A tyrosine, its ring suited to packing and its hydroxyl to hydrogen bonding, sat on a helix at this site on a dinitrogenase iron-molybdenum cofactor biosynthesis domain-containing protein from Arcobacteraceae. The designs made against it were 84-residue minibinders. All structures and binding changes here came from computer prediction, with nothing measured at the bench.

Target sequence: MIAIPVKTDKEDTAVSTLFGKAKYFALIDNNKINIVKNEQSGGKAVVKWLKNQNVDTLITSHIGERPFTLLSDLNIKAYFAGNKRVELKEILLKYADGELAILDDYTFQTLIKEDKEHTKRCSTKK

Starting binder: QQHIGDEEARQVVMNLILDIISIIERARRARNQGQQQQQQMQQELRRIIEKARIAARNPRARRLARRVARIALRYLRRLEQQQQ

This is the structural model for those sequences.
Amino acid sequence: MIAIPVKTDKEDTAVSTLFGKAKYFALIDNNKINIVKNEQSGGKAVVKWLKNQNVDTLITSHIGERPFTLLSDLNIKAYFAGNKRVELKEILLKYADGELAILDDYTFQTLIKEDKEHTKRCSTKK
Amino acid sequence: QQHIGDEEARQVVMNLILDIISIIERARRARNQGQQQQQQMQQELRRIIEKARIAARNPRARRLARRVARIALRYLRRLEQQQQ
């Protein structure tokens, strides 16, 4: 099962810029799609919920470090959806075409944490 | 209505995307599947290519349908190489 955080409950939706606070998740299994409301509080709860749904693959544009560590511990593969707005259909085609980077420890640092480094510099003591 | 249908074209494309995803996920596990299962996946990929070619006749579906066909052909070639 593949999970994707999305902005709305419509199939023409876009990938959410959020993970733990995403409003919906698209769940794809057996050539069917089901878009469900996110009722979890925070990124770790979402990851546990994904595991309980038998999700083995996540496609996301964002995820916090603690939820990412838990994903890895639970053997859920993560793919990076990019930094720009992208529609659900387009991201699924990029996934199928092998165009998405796998989120491992290295790519999480370079593709995700670099964006959070911008935010940290704005909010840190320097 | 004469443009059978932006909505119909969108639904056909989504269905083709979901079909190719289903085959890719099964192919990821194909190492231990029997030859009948692999031949069935090859036939499914050929059907997806044919359906995508028909969908590409609609200008609004053409770009995405051509991408589906290209992806399905790549996986078909990979499965055929695994049987050599």

The tyrosine was target Y95, on the helix spanning L88 to D97, beside a strand-and-loop patch from I28 to I33. The binder's first helix lay across both, with I17, I21 and I24 against the target helix and L18 against the patch. Its third helix placed L64 and I71 on the target helix, while R63, R67 and R74 paired with target E90 and D97. Each round swapped one or more binder residues in the running best.

## Round 1

S22→L left predicted affinity about the same. Serine had rested against target N31, and leucine reached N30 as well. A greasy side chain probably had little to gain from this polar loop, and the swap was dropped.

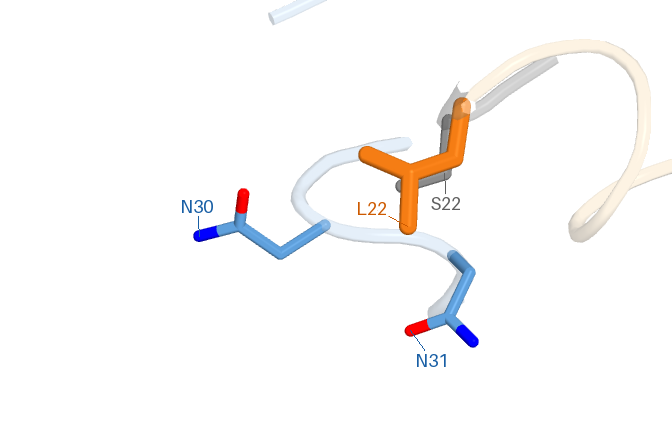
S22→L beside target N30 and N31, with the old side chain gray, the new one orange and target residues blue. Here and below, any dashes link polar atoms that lie close in one sampled model; a bond that most other predictions lack is treated as absent in the text.

## Round 2

R10→E, I24→M, R67→H and R74→Y together made no appreciable difference to predicted binding and were not kept. The binder lost a hydrogen bond to target K89 and salt bridges to D56, E90 and D97. M24 still met target A96, while H67 stayed on L93 and hydrogen-bonded to D97. Either those salt bridges mattered little or new contacts offset them.

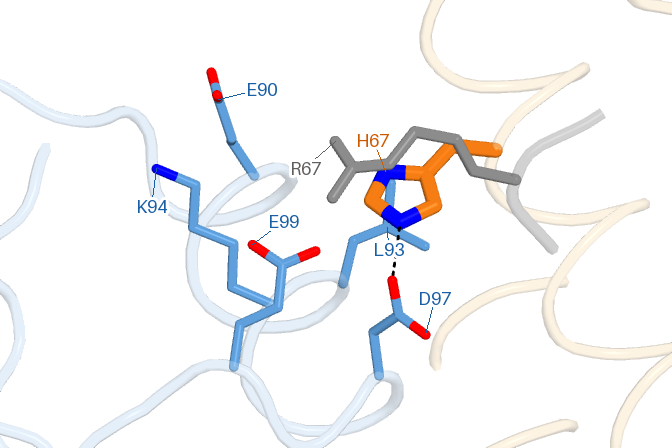
R67→H with target E90, L93, K94, D97 and E99.

## Round 3

A61→V brought a predicted gain and became the running best. Neither side chain at this binder loop position touched the target steadily, so direct contacts did not explain the result. Valine may have subtly adjusted how the helices sat. In this model, binder R28 hydrogen-bonded to target Y95, L64 lay against K89, and R67 paired with E90, D97 and E99.

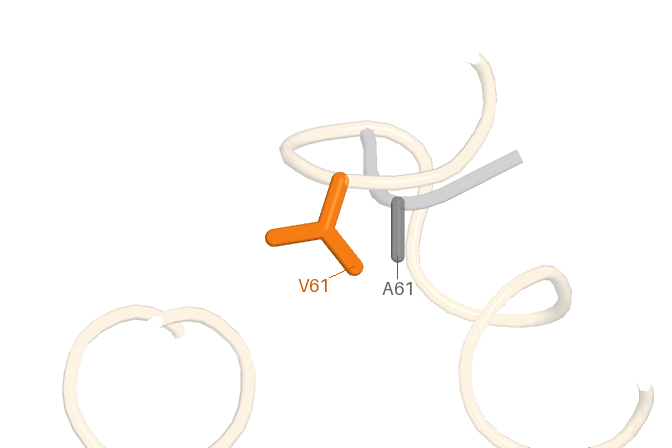
A61→V, with no target residue near enough to be drawn.

## Round 4

With I24→V, predicted affinity held steady. Valine, one carbon smaller, covered target A96 as isoleucine had, suggesting that a modest nonpolar group sufficed opposite that small methyl side chain. The running best kept isoleucine.

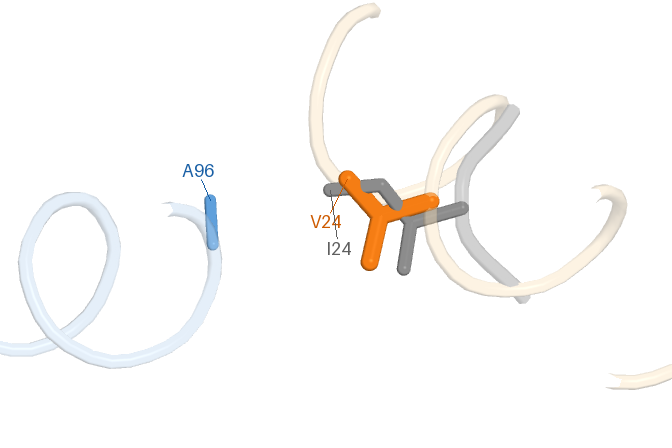
I24→V opposite target A96.

## Round 5

L64→V was roughly neutral for predicted binding and was set aside. Leucine had leaned on target K89, whereas valine met L93. Lysine's long stem and leucine both offer hydrocarbon surface, so this may have been an even trade.

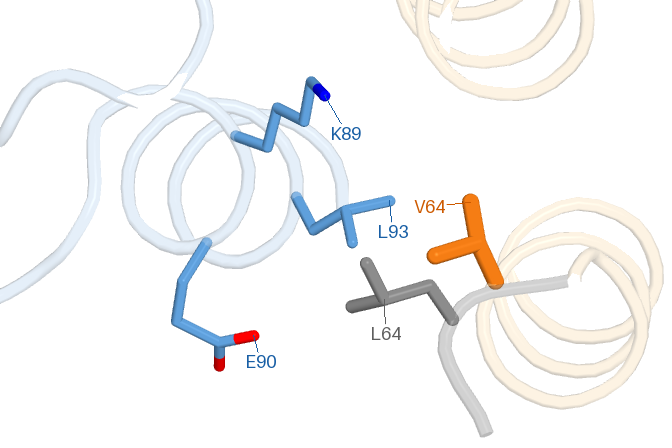
L64→V near target K89, E90 and L93.

## Round 6

R74→M produced neither a clear predicted gain nor a loss. The salt bridge to target D97 disappeared, and methionine only brushed A96 and D97. As round 2 had hinted, this pair seemed dispensable, perhaps because water competes well for exposed charges. Arginine stayed.

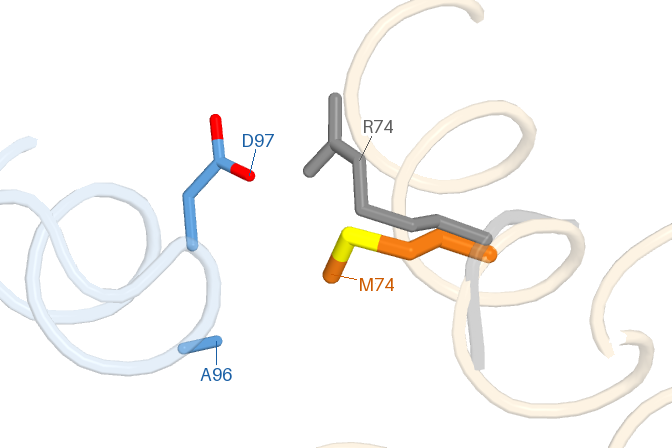
R74→M beside target A96 and D97.

## Round 7

L18→N, R28→L, R67→Y and I71→P caused a large predicted loss and were discarded. The model could no longer place the binder reliably, so the new contacts were unknown. Asparagine removed the hydrophobic side chain facing target I28 and I33, and proline, which lacks a backbone NH, could have distorted the third helix. No single swap could be blamed.

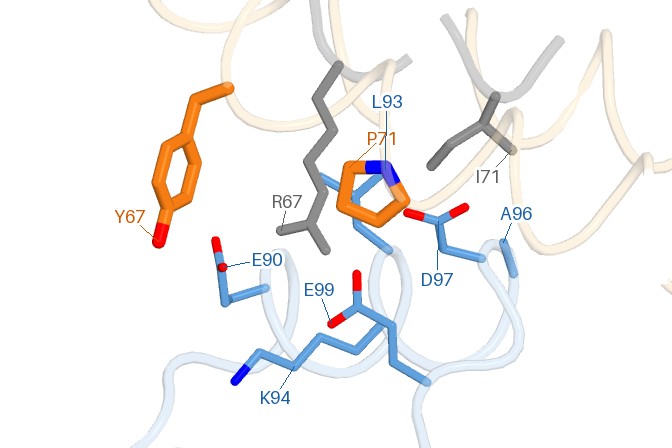
R67→Y and I71→P, overlaid on the earlier design's pose, with target E90, L93, K94, A96, D97 and E99.

## Round 8

Predicted affinity decreased with R10→D, E25→L, R63→L and Y75→F, so none was kept. Binder E25 had touched target I2 and hydrogen-bonded to Y95, but leucine only grazed them. L63 could not pair with target E90, and F75 lacked the hydroxyl that had reached the backbone of A96. Position 10 remained marginal. Several small polar losses may have added up.

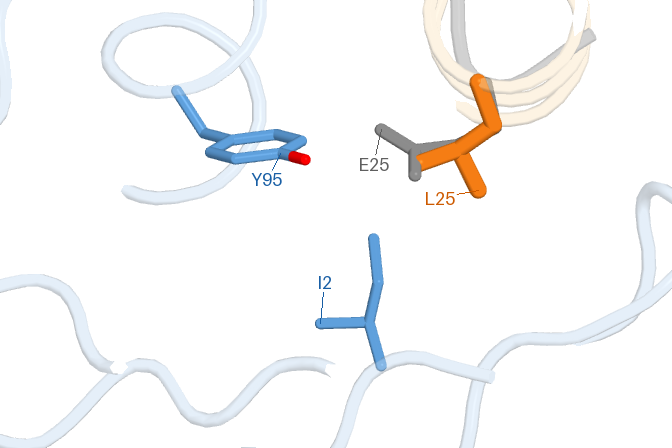
E25→L near target I2 and Y95.

## Round 9

I17→H, L18→A, I24→T and R28→L gave a steep predicted loss, leaving the running best in place. Histidine kept isoleucine's target partners, K89, L92 and L93, and added a hydrogen bond to the K89 backbone. Alanine, however, retained only N31 from leucine's patch. T24 met target Y95 and A96, while binder R28's hydrogen bond and I21's packing on Y95 were lost. Thinner hydrophobic packing was a plausible cause.

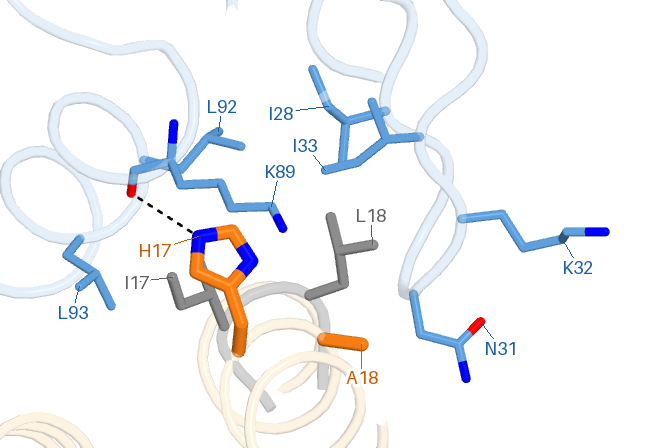
I17→H and L18→A among target I28, N31, K32, I33, K89, L92 and L93.

## Round 10

After L18→K, R67→N, I71→A and Y75→R, predicted affinity decreased sharply, and the set was abandoned. Lysine found a salt bridge with target E11 but let go of I28 and K32. The new residues at 67, 71 and 75 merely skimmed the target helix. One new charge pair apparently could not repay contacts lost along both binder helices.

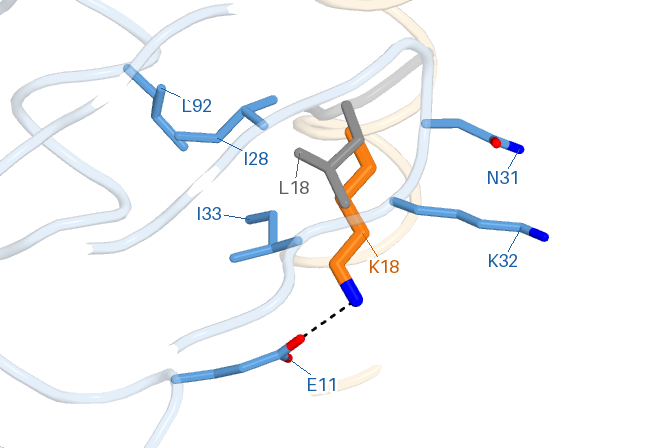
L18→K with target E11, I28, N31, K32, I33 and L92.

## Round 11

A large predicted loss followed L18→M, E25→P, R74→E and Y75→L, and they went no further. Methionine preserved most of leucine's contacts, missing target I33, while the other new residues made no lasting contact. Proline may have bent the first helix, and glutamate put a negative charge where arginine had paired with target D97.

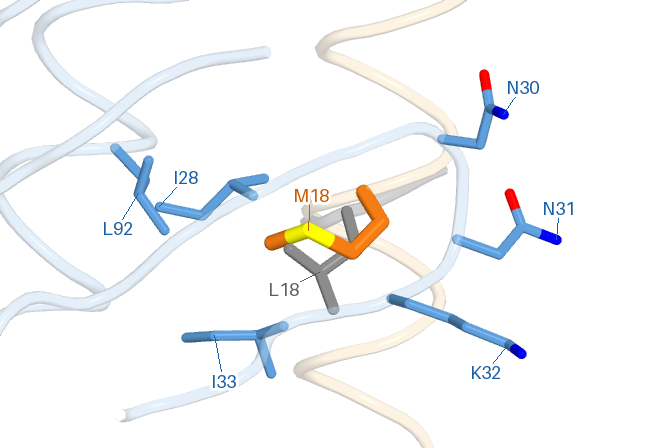
L18→M with target I28, N30, N31, K32, I33 and L92.

## Round 12

I71→V left predicted binding essentially unchanged and was not adopted. The shorter side chain kept target A96 and D97 but gave up L93, which binder V68 now touched. The neighbor may have covered for the missing carbon.

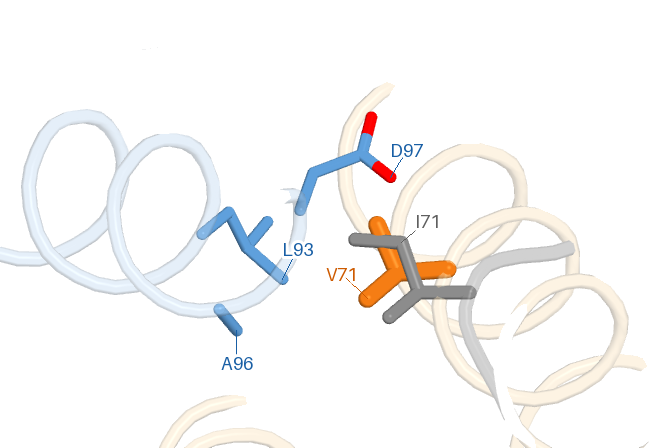
I71→V against target L93, A96 and D97.

## Round 13

Together, I20→F, I24→N, E25→D and L64→M decreased predicted affinity markedly and were dropped. F20 settled on target A96, and M64 added L93 to its contact with K89. Yet N24 left A96, and the shorter D25 scarcely reached I2 or Y95. Asparagine and aspartate are also weak helix formers, which may have compounded the lost contacts.

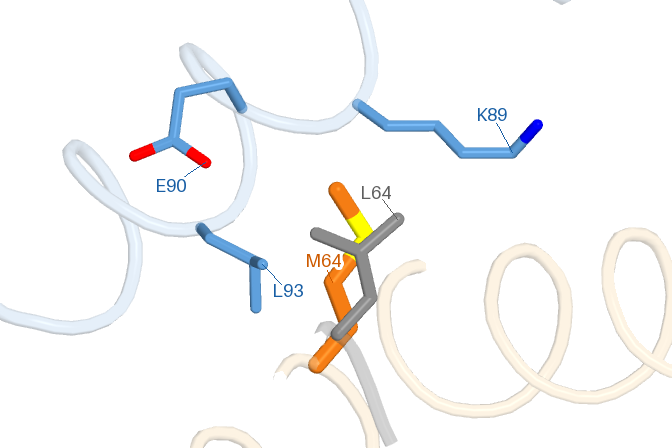
L64→M beside target K89, E90 and L93.

## Round 14

I17→S, R28→S, L64→G and R74→Y led to a heavy predicted loss and were not retained. No trustworthy bound arrangement emerged. Serine and glycine removed the hydrocarbon that had covered target K89, L92 and L93, a likelier explanation than R74→Y, which had been tolerated in round 2's combination.

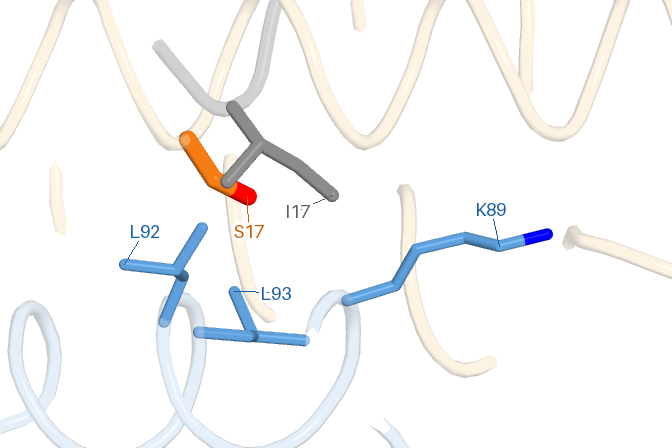
I17→S facing target K89, L92 and L93.

## Round 15

L18→D alone produced a large predicted loss, so leucine stayed. It had nestled among target I28, N31, K32 and I33, whereas the aspartate variant had no dependable placement. Stripping water from a charge to set it against isoleucines is costly, which probably explained the result. This lone swap implicated a position that had also changed in rounds 7, 9, 10 and 11.

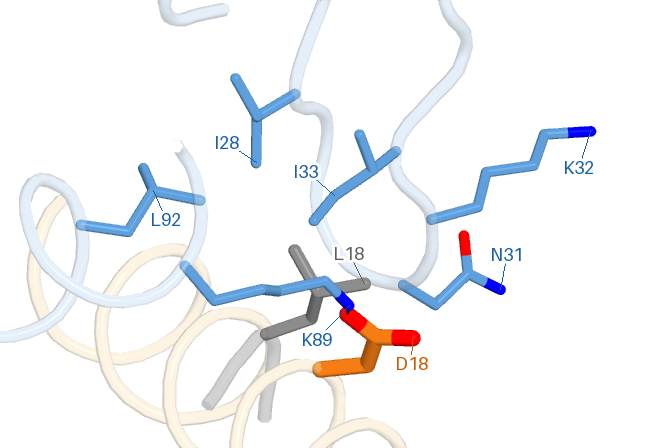
L18→D with target I28, N31, K32, I33, K89 and L92.

## Round 16

With Q11→W, I21→Y, E25→P and I71→M came a severe predicted loss, and the running best stood. W11 traded a hydrogen bond to target E11 for packing, and M71 kept isoleucine's partners. Y21 stretched to target I2, I28 and N30, while binder L18 lost I28 and K32 and P25 made no steady contact. The bulky ring may have crowded L18, though proline could also have been responsible.

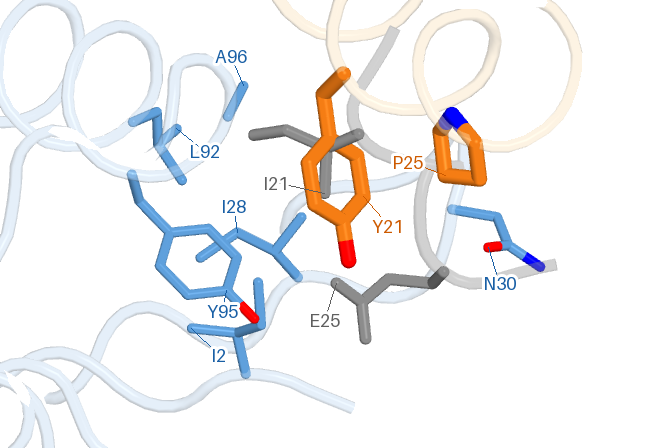
I21→Y and E25→P near target I2, I28, N30, L92, Y95 and A96.

## Round 17

Predicted affinity decreased greatly with I21→E, which was discarded. Isoleucine had lain against target Y95 and A96. Glutamate touched I2 and Y95 but left A96, as did binder I71. A carboxylate probably suited these largely nonpolar surroundings poorly, even though it still made contact.

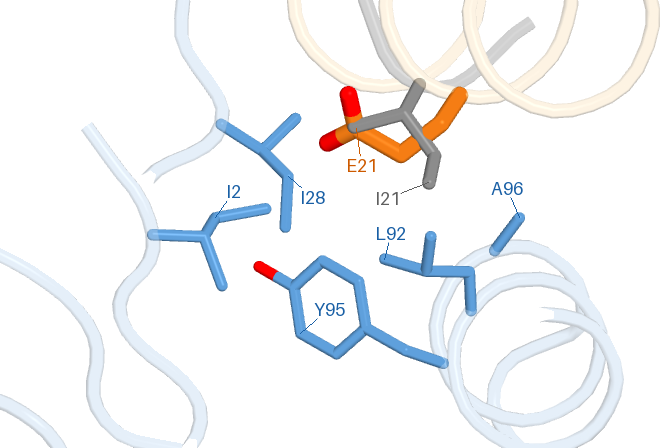
I21→E among target I2, I28, L92, Y95 and A96.

## Round 18

N15→Q, E25→Q, R67→Y and V68→T yielded a predicted gain and became the running best. The longer Q15 reached the backbone of target N31 with a new hydrogen bond. Q25 gave up the hydrogen bond to Y95 but removed a negative charge near target D56. Y67 exchanged salt bridges for packing and a hydrogen bond on D97 while staying on L93, and T68, like valine, only grazed L93. Reduced repulsion and the new contacts may each have helped, but none was tested alone.

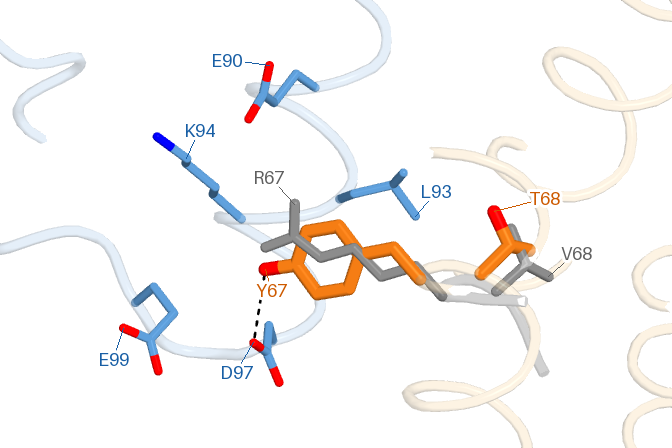
R67→Y and V68→T with target E90, L93, K94, D97 and E99.

## What the target wanted

The best design overall came from round 18, carrying A61→V, N15→Q, E25→Q, R67→Y and V68→T.

Final binder: QQHIGDEEARQVVMQLILDIISIIQRARRARNQGQQQQQQMQQELRRIIEKARIAARNPRVRRLARYTARIALRYLRRLEQQQQ

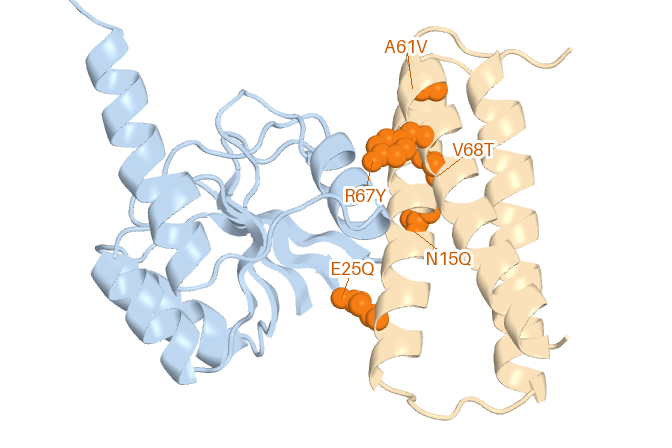
The final complex, with the target pale blue, the binder pale orange and side chains changed from the start as orange spheres.

The predictions favored a hydrophobic center on the binder's first helix. The clearest cases were leucine at 18, against target I28 and I33, and isoleucine at 21, against Y95. Isoleucine at 17 covered target L92 and L93, though it was never swapped alone. Binder positions 24, 64 and 71 suited medium nonpolar side chains along the target helix, and each tolerated valine.

Around that center, the predictions favored, as a set, neutral hydrogen-bonding residues: glutamine at 15 by target N31, glutamine at 25 in place of an acid, and tyrosine at 67 over L93 and D97. Valine at 61 helped without touching the target, while the salt bridge from 74 appeared optional.

Above all, the predictions argued against acids at binder positions 18 and 21. Less directly, since the evidence came from combined swaps, they disfavored prolines within the contacting helices and very small side chains at 17, 18, 64 and 71.